Interviewer: What surface of the target does the binder cover?

Designer: A beta sheet and its flanking loops on Fur-regulated basic protein FbpA, from Bacillaceae, where aromatic and aliphatic side chains lie among charged ones. Nobody has measured binding here: every structure and outcome is computed.

Interviewer: The target sequence is: MFVKEKVERMKSGYSAYAESPEMASLLKKEISKLKLRVYEDVTEIGSWFIPEISEDQEIKRQPKTPL

The helical minibinder starts as: SEREEYARIIFELFEKGLDPEAFRAVAREEPDRKLRRAFFKALGLVEIARERGYSEEQFIKKMEASFSESDLRLIYEFIKSLQ

Predicted complex (target, then binder):
């Protein structure tokens, strides 16, 4: 339940926080499964999962548009 | 410490009415990926602090544990630039 809630927040562009290694492990599995673009920031109080937002920075899309 | 001082000021700015969603909208446009990550981590902590009813001291301790002094200074300066 909390895992699903945090996953939905990350999909919406909000950060998630995992106080325990168990929660962090569960979130990492979901991030990988769903291929979310999320940066993990490990601190002494737990892990922050921070969504990456820049569409232009991934530049893998192929709209071929001459400038 | 400088970290504590910046964290206290950041707390007070949000308590005095800095809207987290307005901050997020501007932070989303920050081109520096590392700095943008720091902004979004700060917003995450503000949201948790409000959900859990953190005191100022609890907020400061979490900020000190989650951020370097340089990150906190940059967050403070960014917030001030929105004034």
């Amino acid at each position: 339940m909390f895992v699903k809630e945090k996953v939905e927040r990350m999909k919406s562009g909000y950060s998630a926080y995992a106080e325990s290694p168990e929660m962090a492990s569960l979130l990492k599995k979901e991030i990988s499964k769903l291929k979310l673009r999320v940066y993990e920031d490990v601190t002494e109080i737990g892990s922050w999962f921070i969504p990456e937002i820049s569409e232009d920075q991934e530049i893998k899309r192929q709209p071929k548009t001459p400038l | 410490s400088e970290r504590e001082e910046y964290a206290r000021i950041i707390f007070e700015l949000f308590e005095k009415g800095l809207d987290p969603e307005a901050f997020r909208a501007v932070a989303r446009e920050e081109p520096d990926r590392k700095l943008r990550r720091a902004f979004f981590k700060a917003l995450g902590l503000v949201e948790i602090a409000r959900e859990r009813g953190y005191s100022e001291e609890q907020f400061i301790k979490k900020m000190e544990a989650s951020f370097s002094e340089s990150d906190l200074r940059l967050i403070y300066e960014f917030i001030k630039s929105l004034q």

That is our reference until something beats it. Round one makes R36G and E47Q in binder helix 3. R36 has no steady partner, while E47 forms a salt bridge with target R9. Tell me whether predicted binding is better or worse.

Designer: Far worse, with no reliable placement on the target. Losing the bridge could hurt, as could glycine loosening the helix.

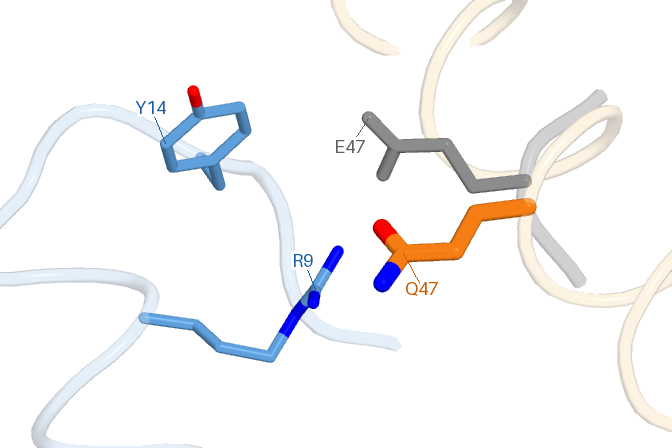
E47Q laid onto the earlier pose near target R9 and Y14, with the old side chain gray, the new orange and target residues blue. Only one of the repeated predictions is pictured each time, with dashes for its possible hydrogen bonds; some don't hold up in repeat predictions, and the text doesn't count them.

Interviewer: Round two makes E21Q, E51K and A65T, in helices 2, 3 and 4. E21 hydrogen-bonds to target Y14, E51 grazes target R9, and A65 rests on target I45. Is this variant predicted to bind worse?

Designer: Yes, far worse. Its position is too uncertain for contacts to explain why.

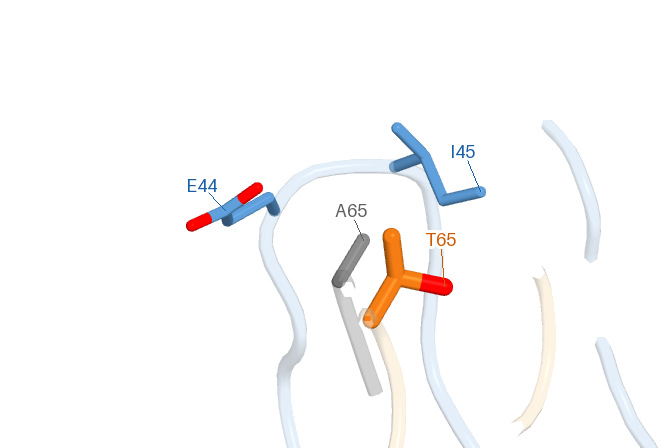
A65T beside target E44 and I45.

Interviewer: Round three makes R37V and R52E in helix 3. R37 lies against target Y39 and pairs with target E52; R52 brushes target E19. What is the net effect?

Designer: A predicted loss in binding. V37 touches target Y39, D41 and I50, and binder R33 takes over the bridge, but binder K41, I48 and K62 lose packing. Removing positive charge near target acids may be the cost.

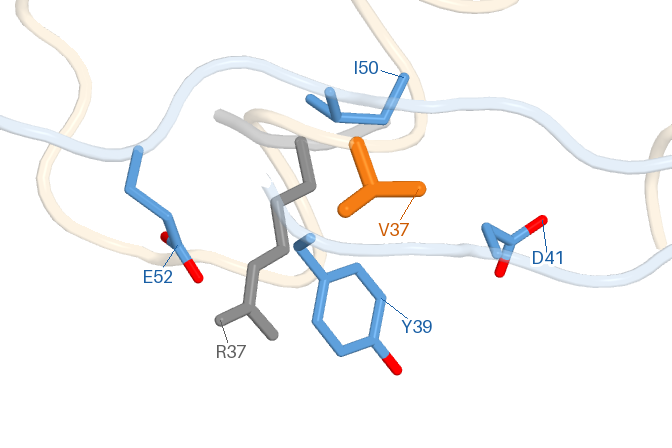
R37V among target Y39, D41, I50 and E52.

Interviewer: Round four combines R37Q, at that same bridging arginine, with E51Y, near target R9. Better or worse than the reference?

Designer: Far worse in the prediction, with no clear binding arrangement. Glutamine is polar but uncharged, so the missing salt bridge is one suspect.

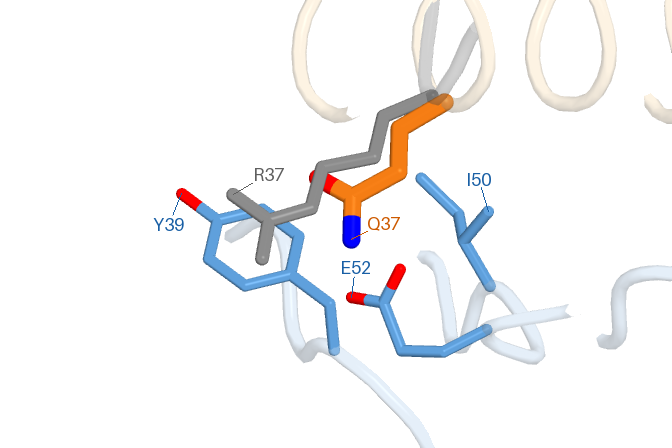
R37Q laid onto the earlier pose near target Y39, I50 and E52.

Interviewer: Round five makes K41L, I48Y and K62F. In helix 3, K41 pairs with target D41 and touches target W48 and I50, while I48 meets target Y17 and W48. In helix 4, K62 touches target I45. Is binding expected to be worse?

Designer: Yes, far worse, and no dependable complex emerges. Leucine cannot pair with the aspartate, and the added rings may crowd the interface.

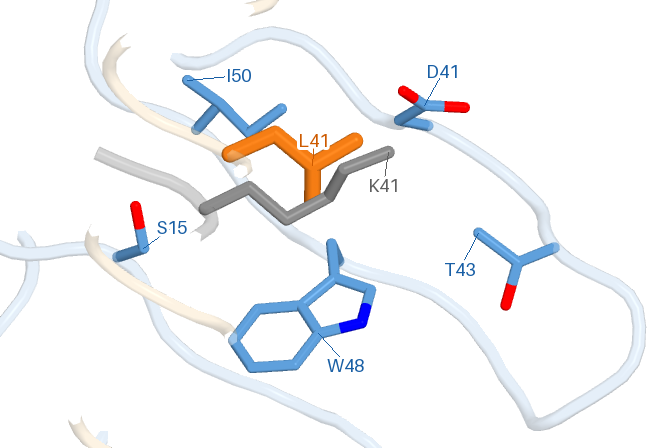
K41L near target D41, W48 and I50.

Interviewer: Round six makes R24K, R37K and F40A. R24, in helix 2, leans on target Y14, and R37 bridges to target E52. F40, in helix 3, touches target I53 and has a backbone hydrogen bond with target S15. What is the net effect?

Designer: A large predicted loss, leaving the placement unresolved. The charges are preserved, so arginine's shape or phenylalanine's bulk may matter.

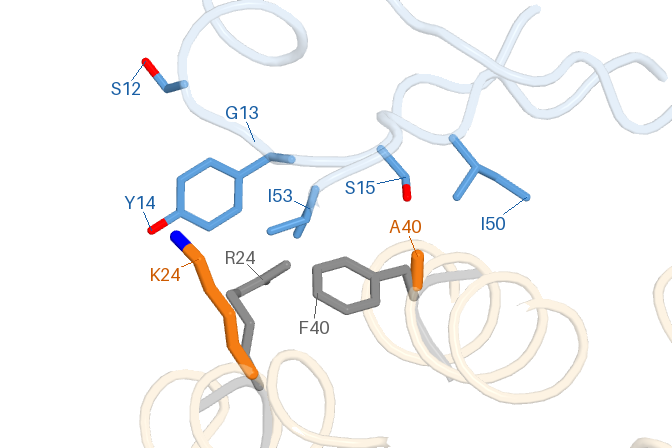
R24K and F40A laid onto the earlier pose near target Y14, S15 and I53.

Interviewer: Round seven makes F40Y, G44H and A65K. F40 meets target I53, A65 meets target I45, and G44, in helix 3, hardly reaches target S15 and W48. Tell me whether binding gets better or worse.

Designer: Better, as predicted, and this becomes the reference. The binder shifts. H44 hydrogen-bonds to target S15 and nestles against target A16, Y17 and W48. Y40 touches target I50 and bonds to target G13's backbone, K65 makes a backbone bond with target E44, and binder R36 engages target P51 and E52. Histidine plausibly fills space that glycine leaves empty, though the changes aren't separated.

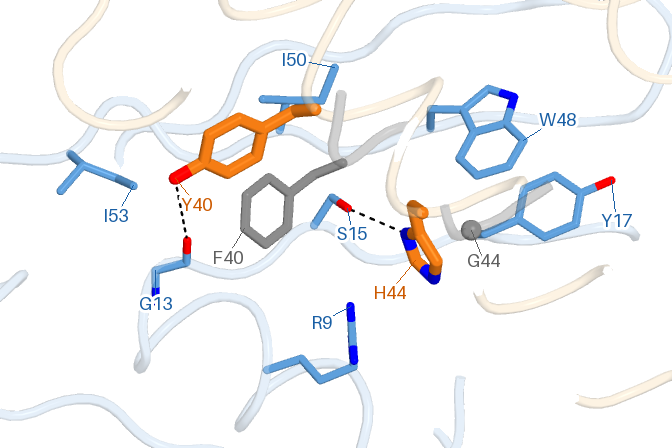
F40Y and G44H near target G13, S15, Y17, W48 and I50.

Interviewer: Round eight makes R24H and R28L in helix 2. R24 rests on target Y14, and R28 skims target Y14 and I53. Is this worse than the new reference?

Designer: Yes, predicted binding is far worse. H24 still meets target Y14, but L28 has no stable contact, and binder H44 loses its packing against target S15. Removing both positive charges may contribute.

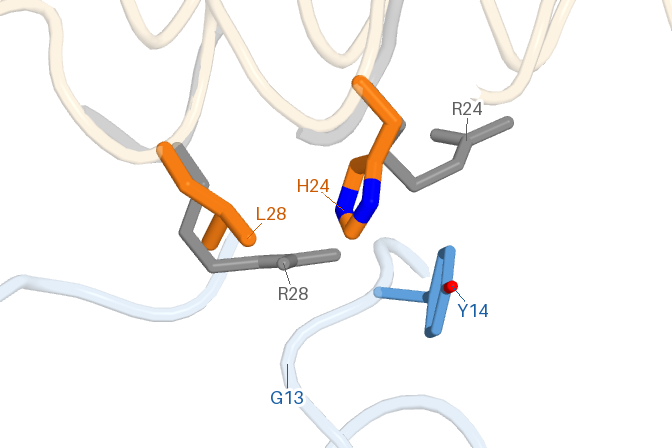
R24H and R28L near target G13 and Y14, with the old binder laid onto the new pose.

Interviewer: Round nine makes E21D, R36K and E47K. E21 bonds to target Y14, R36 engages target P51, E52 and I53, and E47 now only grazes target R9. What is the net effect?

Designer: A large loss in modelled binding, without a trustworthy pose. K47 might repel target R9, and the shorter D21 and K36 might miss their partners.

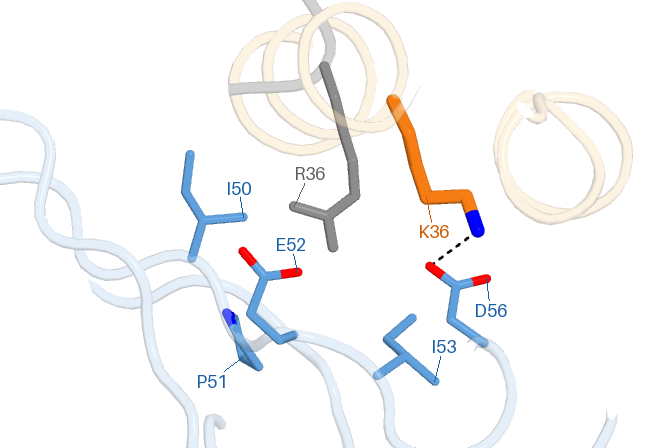
R36K beside target P51, E52 and I53.

Interviewer: Round ten makes R37Y, H44Q and S66T. R37 contacts target Y39, I50 and E52, and H44 sits between target S15 and W48. S66, in helix 4, hydrogen-bonds to that tryptophan. Better or worse?

Designer: Far worse by prediction, and the docking is uncertain. Losing the arginine's charge or the histidine's ring could explain it.

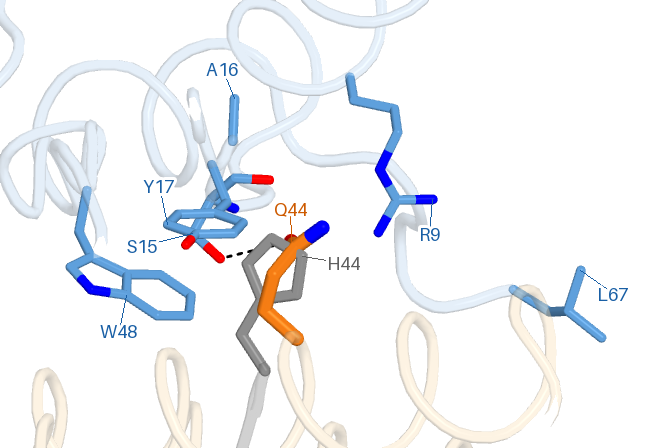
H44Q among target S15, A16, Y17 and W48.

Interviewer: Round eleven makes E21L, R33Q, R37H and K65N. E21 bonds to target Y14. R33, in helix 3, brushes target E52, which R37 bridges. K65 contacts target E44 and I45. Is predicted binding worse?

Designer: Yes, far worse. The binder moves, L21 leaves target Y14, and N65 keeps only target I45. H37 retains its packing, but neither it nor binder R36 bridges to target E52. New contacts elsewhere apparently cannot replace those polar links.

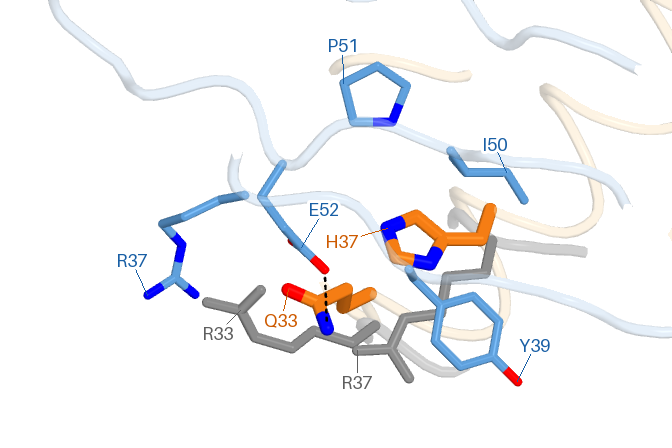
Binder R37H and R33Q near target Y39, I50 and E52.

Interviewer: Round twelve makes E29K and Y40L. E29, in helix 2, has no regular partner; Y40 bonds to target G13 and touches target I50. What is the net effect?

Designer: A predicted gain, and both changes carry forward. L40 keeps target I50, while K29 just reaches target I53. Binder R28 settles against target Y14, and binder P31 meets target E58 and I59. The tyrosine's hydrogen bond seems dispensable, though either change could drive the gain.

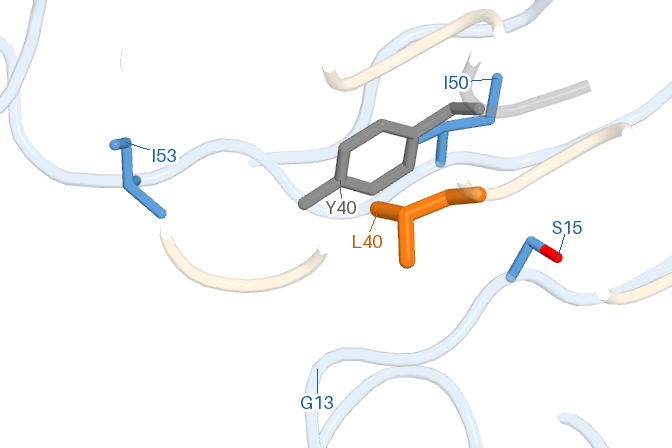
Y40L near target G13, S15, I50 and I53.

Interviewer: Round thirteen makes D71Q and E77G in helix 5, where neither residue steadily touches the target. Tell me whether binding is better or worse.

Designer: Neither; predicted binding looks about equal, so the reference stays. Contacts shuffle elsewhere, but both positions remain off the interface, which probably explains the tolerance.

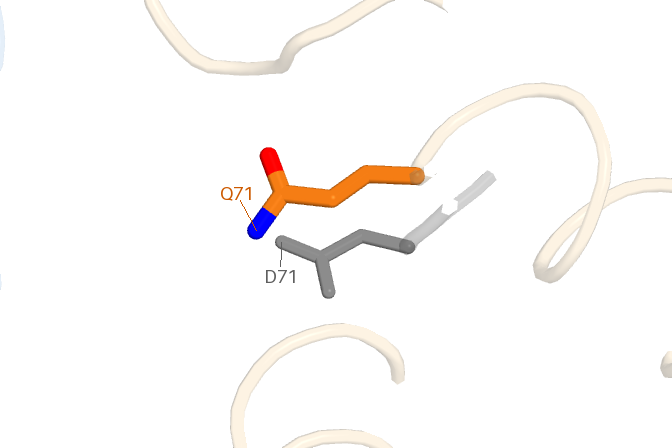
D71Q, with no target residue close enough to draw.

Interviewer: Round fourteen makes R28K, E30W, H44R and K62R. R28 touches target G13 and Y14, loop residue E30 skims target I53, and K62 meets target I45. H44 bonds to target S15 and lies against target R9. Is this variant worse?

Designer: Yes, far worse in the prediction, with no settled pose. Arginine at 44 could crowd its site and repel target R9, but the other changes cloud that reading.

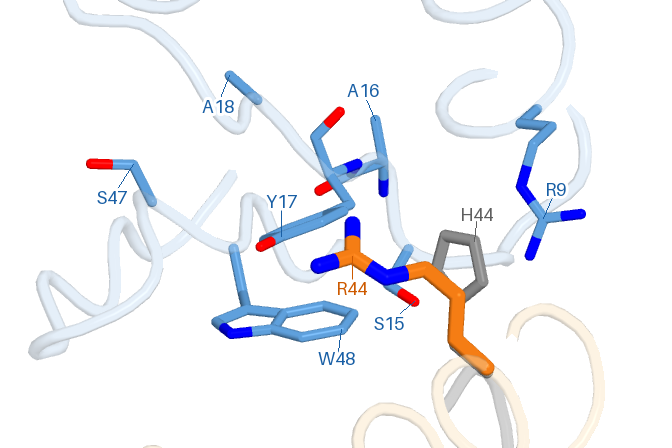
H44R laid onto the earlier pose near target R9, S15, Y17 and W48.

Interviewer: Round fifteen makes R28Q, P31N and K41V. R28 touches target G13 and Y14, loop residue P31 meets target E58 and I59, and K41 pairs with target D41. What is the net effect?

Designer: A large predicted loss, and the binder cannot be reliably placed. As in round five, a hydrophobic residue replaces K41, suggesting its salt bridge matters.

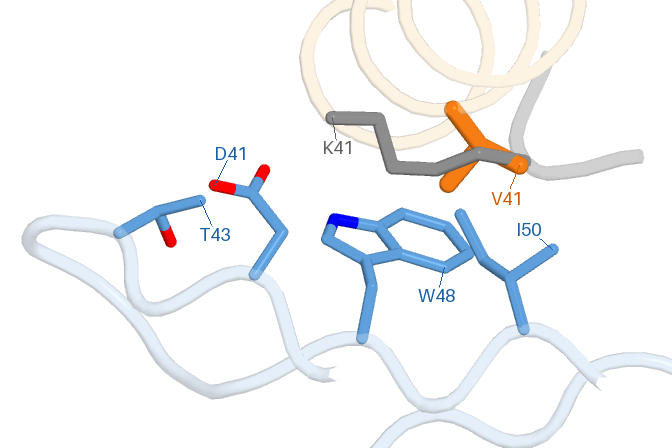
K41V beside target D41, T43, W48 and I50.

Interviewer: Round sixteen makes R28Y, at that same contact with target G13 and Y14, and L45F, where helix 3 rests on target W48. Better or worse?

Designer: Worse, as modelled. Y28 touches target G13 and I53, and F45 keeps target W48. Binder P31 loses its contacts and binder D71 approaches the like-charged target D41; either might weaken the fit.

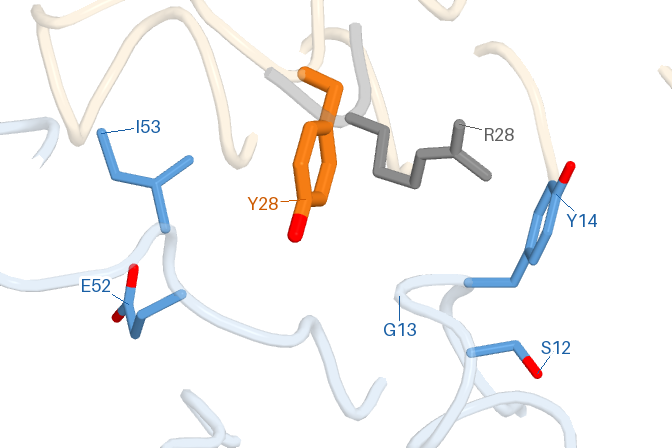
R28Y near target G13, Y14 and I53.

Interviewer: Round seventeen makes E30K and R37M. E30 grazes target I53, and R37 spans target Y39, I50 and E52. Is binding expected to be worse?

Designer: Yes, worse. M37 touches the same residues without a charge, binder R33 picks up the bridge, and binder P31 disengages. Packing alone seems insufficient at 37, although E30K may also disturb the loop.

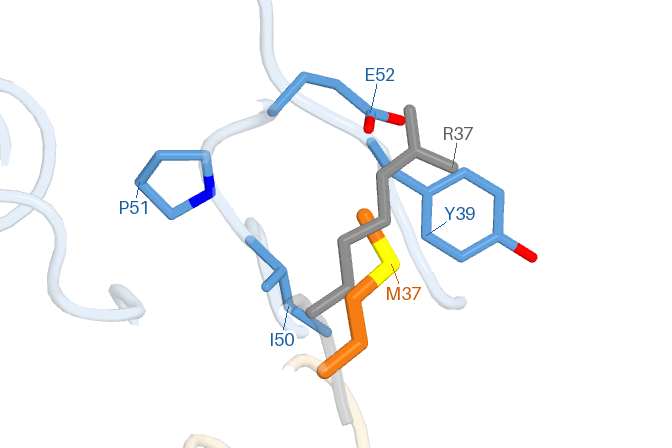
R37M beside target Y39, I50 and E52.

Interviewer: Round eighteen makes E4R, R24H, F39V and I75V. R24 leans on target Y14; the others, in helices 1, 3 and 5, lack steady target contacts. What is the net effect?

Designer: A gain in predicted binding, making this the reference. H24 keeps target Y14 and hydrogen-bonds to target G13's backbone, while binder E21 regains target Y14. The other changed residues stay off the interface but could act indirectly. R24H also appears in round eight's loss, so its value probably depends on its surroundings, perhaps on keeping R28.

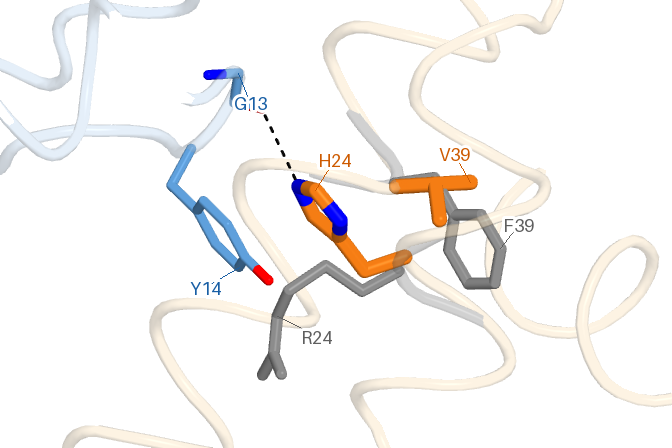
R24H and F39V, with target G13 and Y14.

Interviewer: Round nineteen makes L40D and R52K. L40 rests on target I50, and R52 now bridges to target E19. Tell me whether binding is better or worse.

Designer: Worse, by prediction. D40 keeps target I50 and adds hydrogen bonds to target S15, but K52 loses the bridge and binder H24 loses its backbone bond. The new bonds may not repay the cost of putting a charge against a hydrophobic side chain.

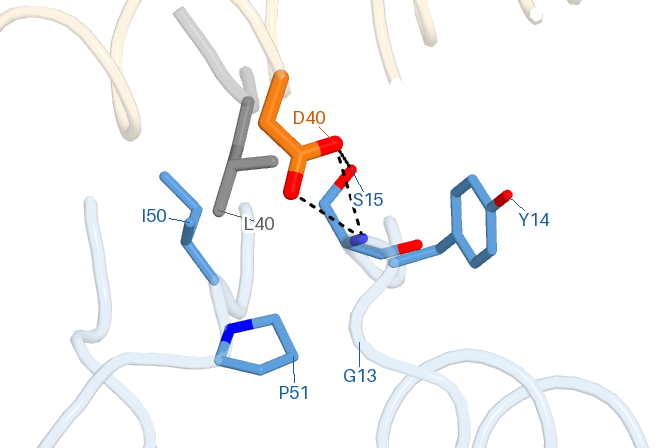
L40D near target G13, S15 and I50.

Interviewer: Which design is best overall?

Designer: Round eighteen's, predicted to bind far better than the start. It carries E4R, R24H, E29K, F39V, F40L, G44H, A65K and I75V.

Its sequence is: SERREYARIIFELFEKGLDPEAFHAVARKEPDRKLRRAVLKALHLVEIARERGYSEEQFIKKMEKSFSESDLRLVYEFIKSLQ

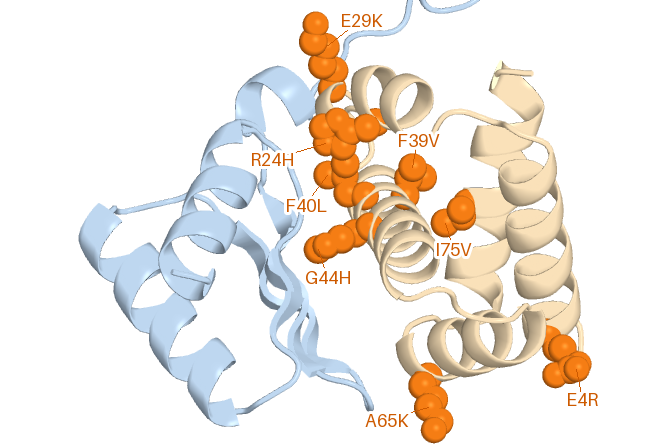
The whole final complex, with the target pale blue, the binder pale orange and side chains that differ from the start as orange spheres.

Interviewer: So what does this target want from a binder?

Designer: The predictions favor a snug center along binder helix 3: histidine at 44 against target S15, Y17 and W48, leucine at 40 on target I50, and aliphatic residues at 45 and 48 over target W48. Around it they favor complementary charges, with binder R36 and R37 at target E52, K41 at target D41, E47 at target R9 and R52 at target E19. On the flanks, binder E21, H24 and R28 hydrogen-bond to the target from S12 to Y14, while binder K62 and K65 cover target I45.

Because the changes come in groups, these preferences are inferences. Still, every variant replacing binder R28, R37, K41 or H44 is predicted to bind worse. The predictions argue against trading those charged partners for hydrophobic bulk, assuming lysine can stand in for arginine, or placing an acid at 40.